A nanobody against a bacterial fluoroacetyl-CoA-specific thioesterase-like domain

The target is a bacterial fluoroacetyl-CoA-specific thioesterase-like domain-containing protein, possibly just one domain of it: MQQNTHLNIDPSLCGKVVRIEENYAEVLLHTTHQMVADERGLVHGGFMFGAADYAAMCAVNDPYVVLGASTSKFVAPVKVGDTVSCMARVVQEKGKKREVAVEAFVDGKLVFEGSFTTFVLDQHVLGE

The starting nanobody, numbered sequentially along its chain like the target, is: QVQLVESGGGLVQPGGSLRLSCAASGFTFKDSYMTWVRQAPGKGPEWIAVIGDYFSAMRTDSTKGRFTISRDNAKNTLYLQMTSLKPEDTALYYCAKLDYVLFGIYKEYRGPGTQVTVSS

Backbone model:
């Protein structure tokens, strides 16, 4: 399925889309030294969140999807060099609203789970 | 208290198939992450796969494409479908409940296991 949203994402920062299907997407994030929070190699949670959000937007896959709210649980730390598999599925649709479940895994271990409340607008959120 | 009872093991020829079952009770099954773990004689435990409400993930390359984890929440039952079995798959197979806490910490509750033996 063709990606119809977030086309200017830098995959080195937010991960690479490896699958898009109706109401589903998968993003792989290869973590690098530019993502570390400290000298121990802990990956900053913002990059984990960024990849999870990217997967959620691609699961909705609409040109005018925007994130309105989220809940996030950082279940385990991510270390530089980890490859994070983010899987996203639209689990509820009501009008313009799409609720998206996201779970992310490193070597089969859960590192992140979240819920993303998204909206499909009639036009670009920046207007015009 | 968590109770897990595995079944469906046995002796099978190489190339054969088995479906393992795990009956769960004492907790809210549908809200739990579940896993299968195997342990061959003289080896450490090997986690095969994990399944939650919406997703699953395989952990070992040696079983990828041959084993499938699934669940039936109405029956409180976890399954492991095994195909193309090899002698190397001979092990005691445990059903386990995983309670993720935070910061990489989890609690694991295992059943007694069911023996799978792959032999001519």
């Amino acid at each position: 399925m063709q990606q119809n949203t977030h086309l200017n994402i830098d995959p080195s920062l937010c991960g690479k889309v490896v699958r898009i299907e109706e109401n589903y997407a998968e993003v792989l994030l290869h973590t690098t030294h530019q993502m570390v929070a400290d000298e121990r190699g802990l990956v900053h949670g913002g990059f984990m969140f960024g990849a999870a959000d990217y997967a959620a937007m691609c699961a909705v896959n609409d040109p005018y999807v925007v994130l309105g709210a989220s809940t996030s649980k950082f279940v385990a730390p991510v270390k530089v060099g980890d490859t994070v598999s983010c899987m996203a599925r639209v689990v509820q649709e009501k009008g313009k609203k799409r609720e998206v479940a996201v779970e992310a895994f490193v070597d089969g271990k859960l590192v992140f789970e979240g819920s993303f409340t998204t909206f499909v607008l009639d036009q670009h959120v920046l207007g015009e | 208290q968590v109770q897990l009872v595995e079944s469906g093991g046995g002796l099978v020829q190489p190339g054969g198939s088995l479906r393992l079952s795990c009956a769960a009770s004492g907790f809210t099954f549908k809200d739990s992450y579940m896993t299968w773990v195997r342990q061959a004689p003289g080896k450490g435990p090997e986690w095969i796969a994990v399944i939650g409400d919406y997703f699953s993930a395989m952990r070992t390359d040696s079983t990828k494409g041959r084993f499938t984890i699934s669940r039936d929440n109405a029956k409180n039952t976890l399954y492991l479908q095994m195909t193309s079995l090899k002698p190397e798959d001979t092990a005691l197979y445990y059903c386990a409940k995983l309670d993720y806490v935070l910061f990489g910490i989890y609690k694991e509750y295992r059943g007694p296991g069911t023996q799978v033996t792959v032999s001519s």

Nothing here is measured experimentally; the structures and the effects on binding are all computational predictions.

Judged against the starting design, D53K+M58Q confers improved predicted binding. In CDR2, D53 has no stable partner, whereas K53 hydrogen bonds through its backbone to target E103; Q58 gives up the methionine's faint contact with target G108. Binder Y54 also gains a backbone hydrogen bond to E103, though some packing is lost elsewhere. Removing a negative charge near a glutamate plausibly helps, but neither edit is tested alone. Both are carried forward.

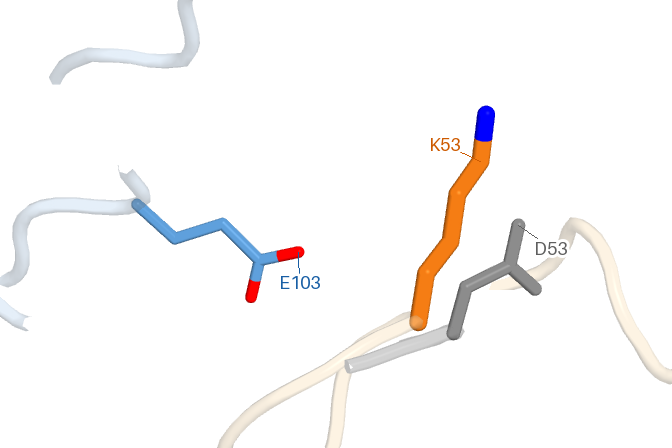
D53K beside target E103, with the old side chain gray, the new one orange and the target's residues blue. Each close-up shows one of several predicted models, with close polar atoms joined by dashes; the description keeps to bonds found in a majority of the models.

The G104I candidate is predicted to bind far worse than the running best. G104, in CDR3, makes a main-chain hydrogen bond with the main chain of target V75, and with isoleucine the nanobody cannot be placed reliably. Such pairing brings the chains close, probably leaving no room for a branched side chain.

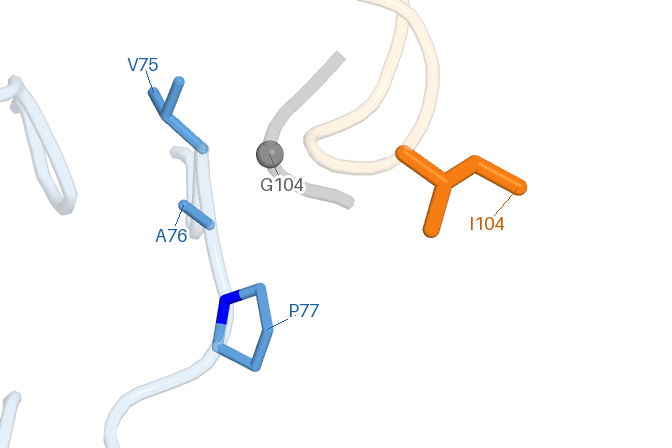
G104I laid onto the earlier design's pose, with target V75, A76 and P77.

Y33T+Y100G on the target: a large predicted impairment. Y33, in CDR1, lies against target E103 and L110 and hydrogen bonds to E113, while Y100, in CDR3, covers target V75 and L110. Without these rings, no convincing complex emerges. Threonine and glycine presumably cannot reach across the same surface, though the damage cannot be divided between them.

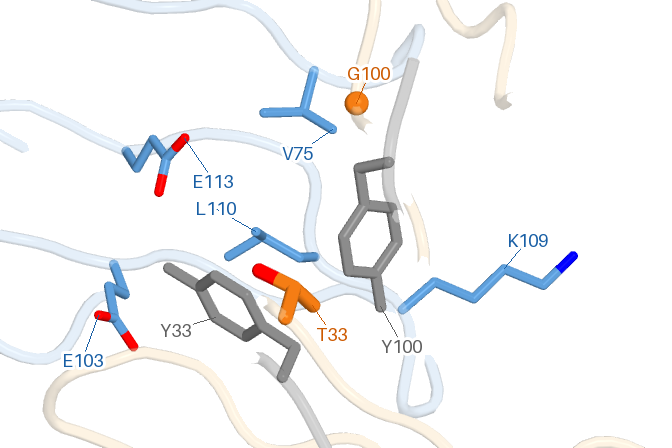
Y33T+Y100G with target V75, E103, K109, L110 and E113.

When Y100G+L102P is modeled, the complex is strongly destabilized. The pair removes the ring resting on target V75 and L110, along with a leucine that grazes target K73, F74 and V75, and the binding mode becomes uncertain. Lost packing could be responsible, as could a CDR3 backbone reshaped by glycine and proline.

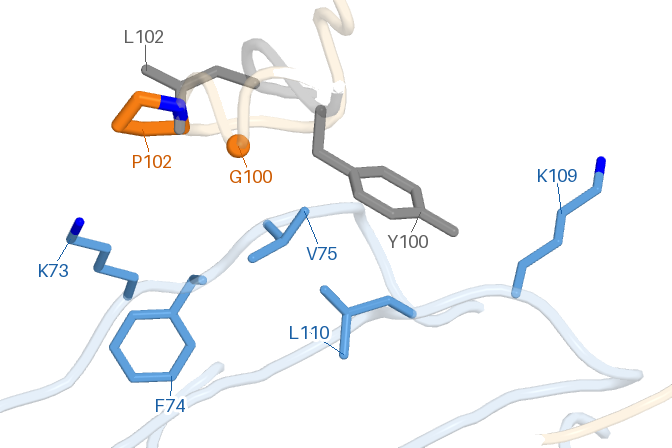
Y100G+L102P with target K73, F74, V75, K109 and L110.

Against the running best, Y100I confers diminished predicted binding. Isoleucine still sits against target V75 and L110, and there are even gains elsewhere, including a hydrogen bond from binder Y106 to the backbone of target L110. The contacts do not explain the loss; perhaps a broad, flat ring fits this patch better than a compact aliphatic group.

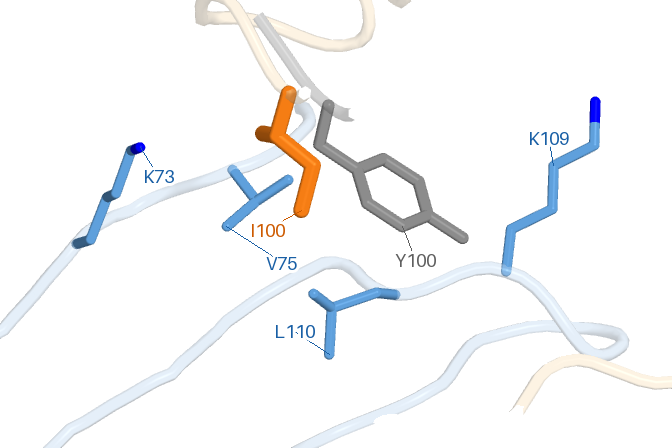
Y100I with target K73, V75, K109 and L110.

The G104V candidate's computed binding is far worse than that of the running best. Valine is smaller than isoleucine, yet the backbone pairing with target V75 again gives way to an unsettled complex. The position seems to need either glycine's small size or its freedom of backbone angles.

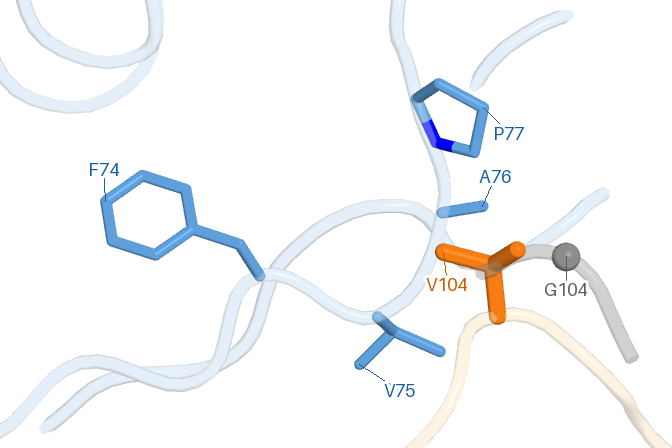
G104V laid onto the earlier design's pose, with target F74, V75, A76 and P77.

For G52H, the prediction is a severe impairment. G52, in CDR2, only brushes target E103, and the histidine variant finds no dependable orientation. A glycine with little contact can look like room to grow, but here it probably lets the loop approach the target strand closely.

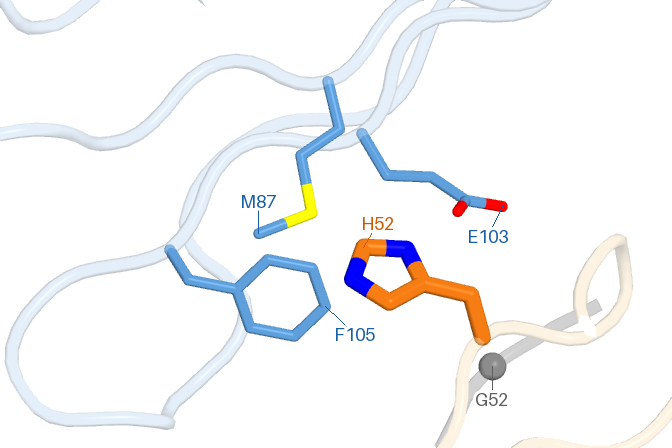
G52H with target M87, E103 and F105.

Modeling L102T destabilizes the complex. The CDR3 leucine lightly touches target K73, F74 and V75, whereas threonine no longer reaches K73. Elsewhere, binder Y100 gains a backbone hydrogen bond to that lysine, and binder F55 shifts from target V102 to F105. The changes are mixed, but leucine may better suit the lysine's aliphatic stem.

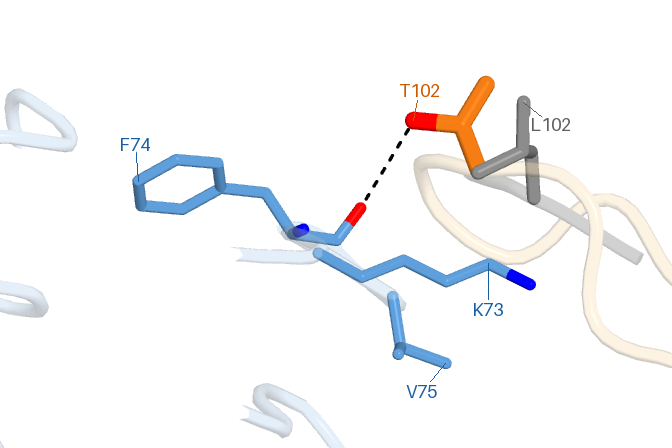
L102T with target K73, F74 and V75.

Compared with the running best, V101Y confers improved predicted binding. The CDR3 valine has no persistent contact, and tyrosine only skims target K73 and V75, but neighboring binder L102 now settles against K73. The benefit may therefore be indirect, with the larger residue helping to position the loop. V101Y joins the running best.

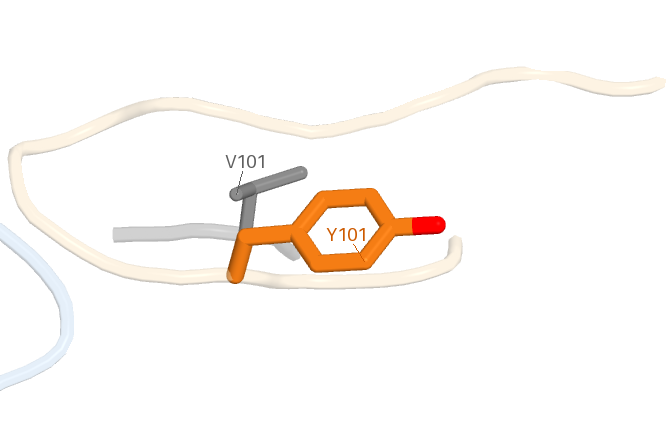
V101Y, with no target residue close enough to be drawn.

The Y100L candidate is judged far worse in predicted binding. Leucine keeps the tyrosine's packing against target V75 and L110, but over in CDR2, R59 loses its hydrogen bond to the backbone of target D107 and its contact with G108. As with isoleucine, hydrophobic contact alone seems insufficient, and the ring may help set how the whole nanobody sits.

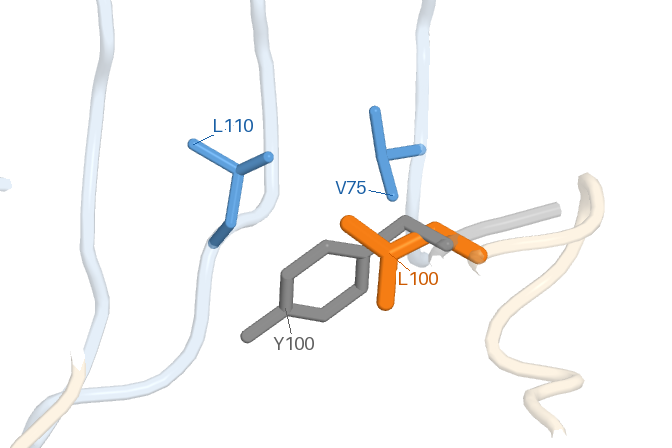
Y100L with target V75 and L110.

Y54G on the target: a predicted impairment. The CDR2 tyrosine covers target V91 and A101, a small hydrophobic patch on the strands. Glycine instead makes a backbone hydrogen bond to target R89, and binder K53 gains a salt bridge to target E113. These polar gains apparently do not repay the lost packing and added flexibility.

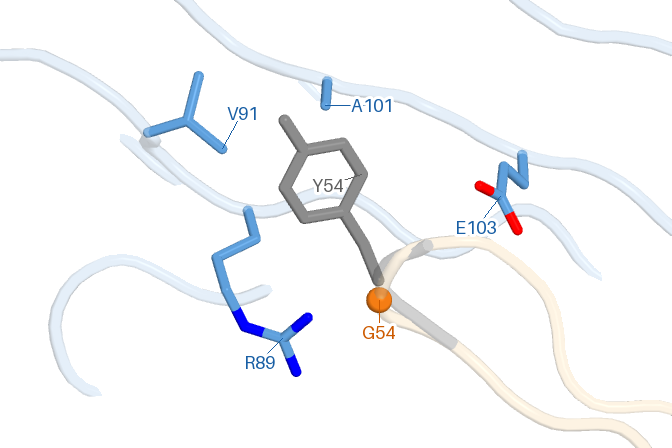
Y54G with target R89, V91, A101 and E103.

When K53R is modeled, the stability of the complex is essentially unaffected. In this comparison either residue only grazes target E103. Binder F55 gains packing on target A101, while binder R59 loses its hydrogen bond to target D107. The two positive side chains appear interchangeable, and lysine stays.

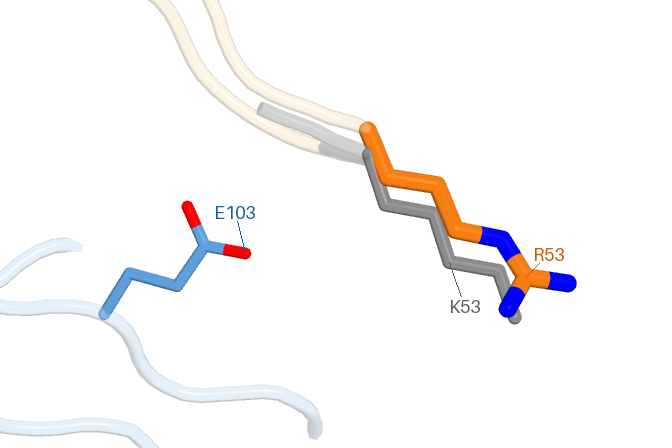
K53R with target E103.

Judged against the running best, A57V confers greatly improved predicted binding. Locally it looks like a loss, since the CDR2 alanine rests on target F105 and valine merely brushes target M87. However, binder Y33 now packs against F105, and framework W47 meets target D107 and hydrogen bonds to its backbone, while binder F55 leaves target Y24, M87 and A88. The extra bulk seems to nudge the nanobody into a better seating. A57V is carried forward.

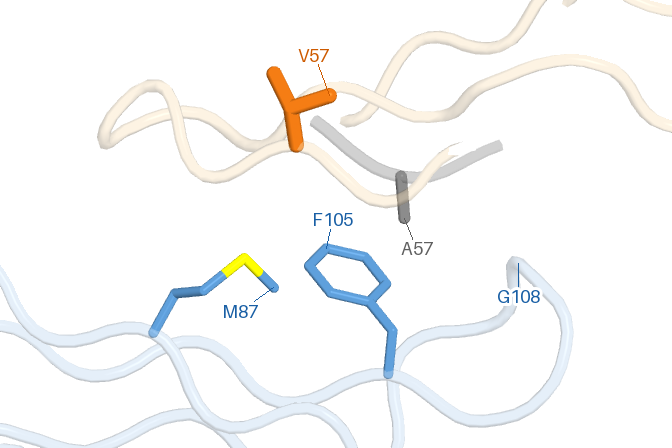
A57V with target M87, F105 and G108.

The Y54H candidate's predicted binding is about equivalent to that of the running best. Histidine keeps the backbone hydrogen bonds to target R89 and E103 and the packing against A101 and E103, losing only V91. Taken with the glycine result, this suggests that a ring is useful here but a smaller one suffices. Tyrosine is retained.

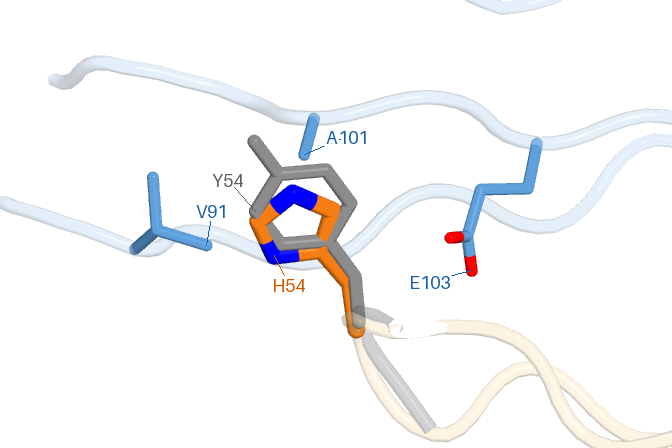
Y54H with target V91, A101 and E103.

For Y100G+Y106D, the expected effect is a large impairment. Binder Y100 by now lies against target V75, K109 and L110 and hydrogen bonds to the L110 backbone; glycine retains just a trace of contact with V75. Binder Y106 rests on target K109, whereas aspartate finds no lasting partner despite its complementary charge. Binder L98 also leaves K109, and binder F103 and G104 lose their backbone pairing with V75. Much of CDR3 appears to let go, though neither edit can be blamed alone.

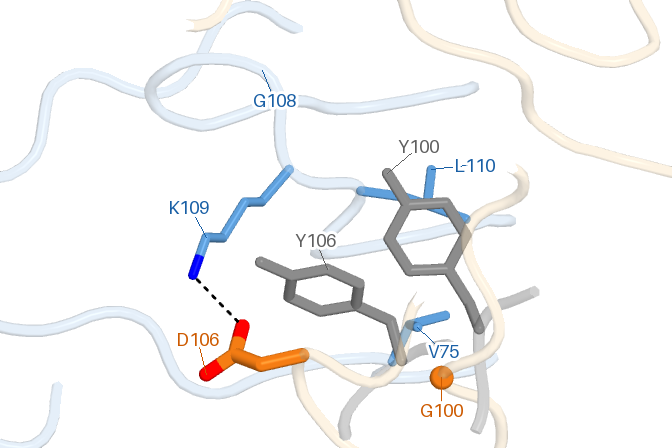
Y100G+Y106D with target V75, G108, K109 and L110.

When G52R is modeled, the complex is severely destabilized. The glycine lies just within reach of target E103 and F105, and arginine leaves no trustworthy binding mode. It might have paired with the glutamate, but as with histidine, lack of space is the likely obstacle.

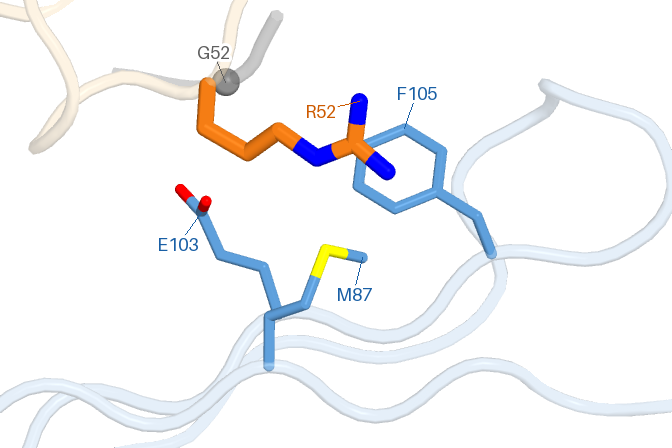
G52R with target M87, E103 and F105.

The best design overall is D53K+A57V+M58Q+V101Y, which has a confidently modeled interface and is predicted to bind far better than the start: QVQLVESGGGLVQPGGSLRLSCAASGFTFKDSYMTWVRQAPGKGPEWIAVIGKYFSVQRTDSTKGRFTISRDNAKNTLYLQMTSLKPEDTALYYCAKLDYYLFGIYKEYRGPGTQVTVSS

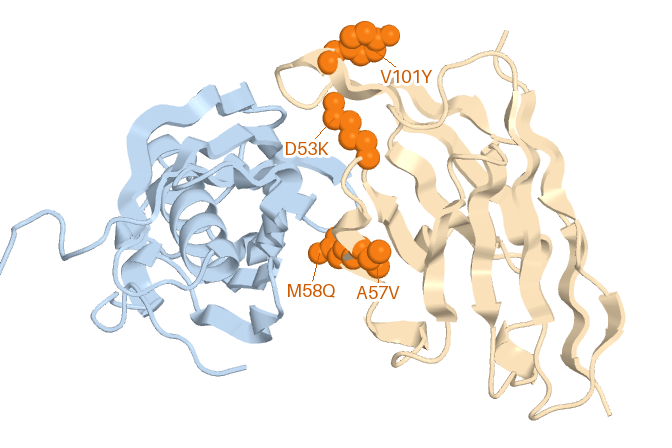
The whole final complex, target pale blue and binder pale orange, with side chains that differ from the start as orange spheres.

The predictions favor a binder that covers this target's exposed hydrophobic side chains while hydrogen bonding to the backbone of its loops. In CDR3, that means F103 and G104 pairing with the main chain of target V75, and tyrosine at 100 spanning target V75, K109 and L110. Binder L98 and Y106 add packing on K109. Near target K73, the binder does better with tyrosine than valine at 101, and with leucine than threonine at 102.

On the strands, target E103 is the polar center, hydrogen bonded by binder Y33, K53, Y54 and S56, while target F105 is covered by binder Y33, V50 and Q58. The favored binder has lysine or arginine at 53 near the target's glutamates, tyrosine or histidine at 54, and valine at 57, which seems to act indirectly by bringing binder W47 against target D107.

The predictions argue against bulky replacements for binder G52 or G104, aliphatic substitutes for Y100, and removing the ring at 54. Even a complementary charge is unlikely to help where it crowds a close approach.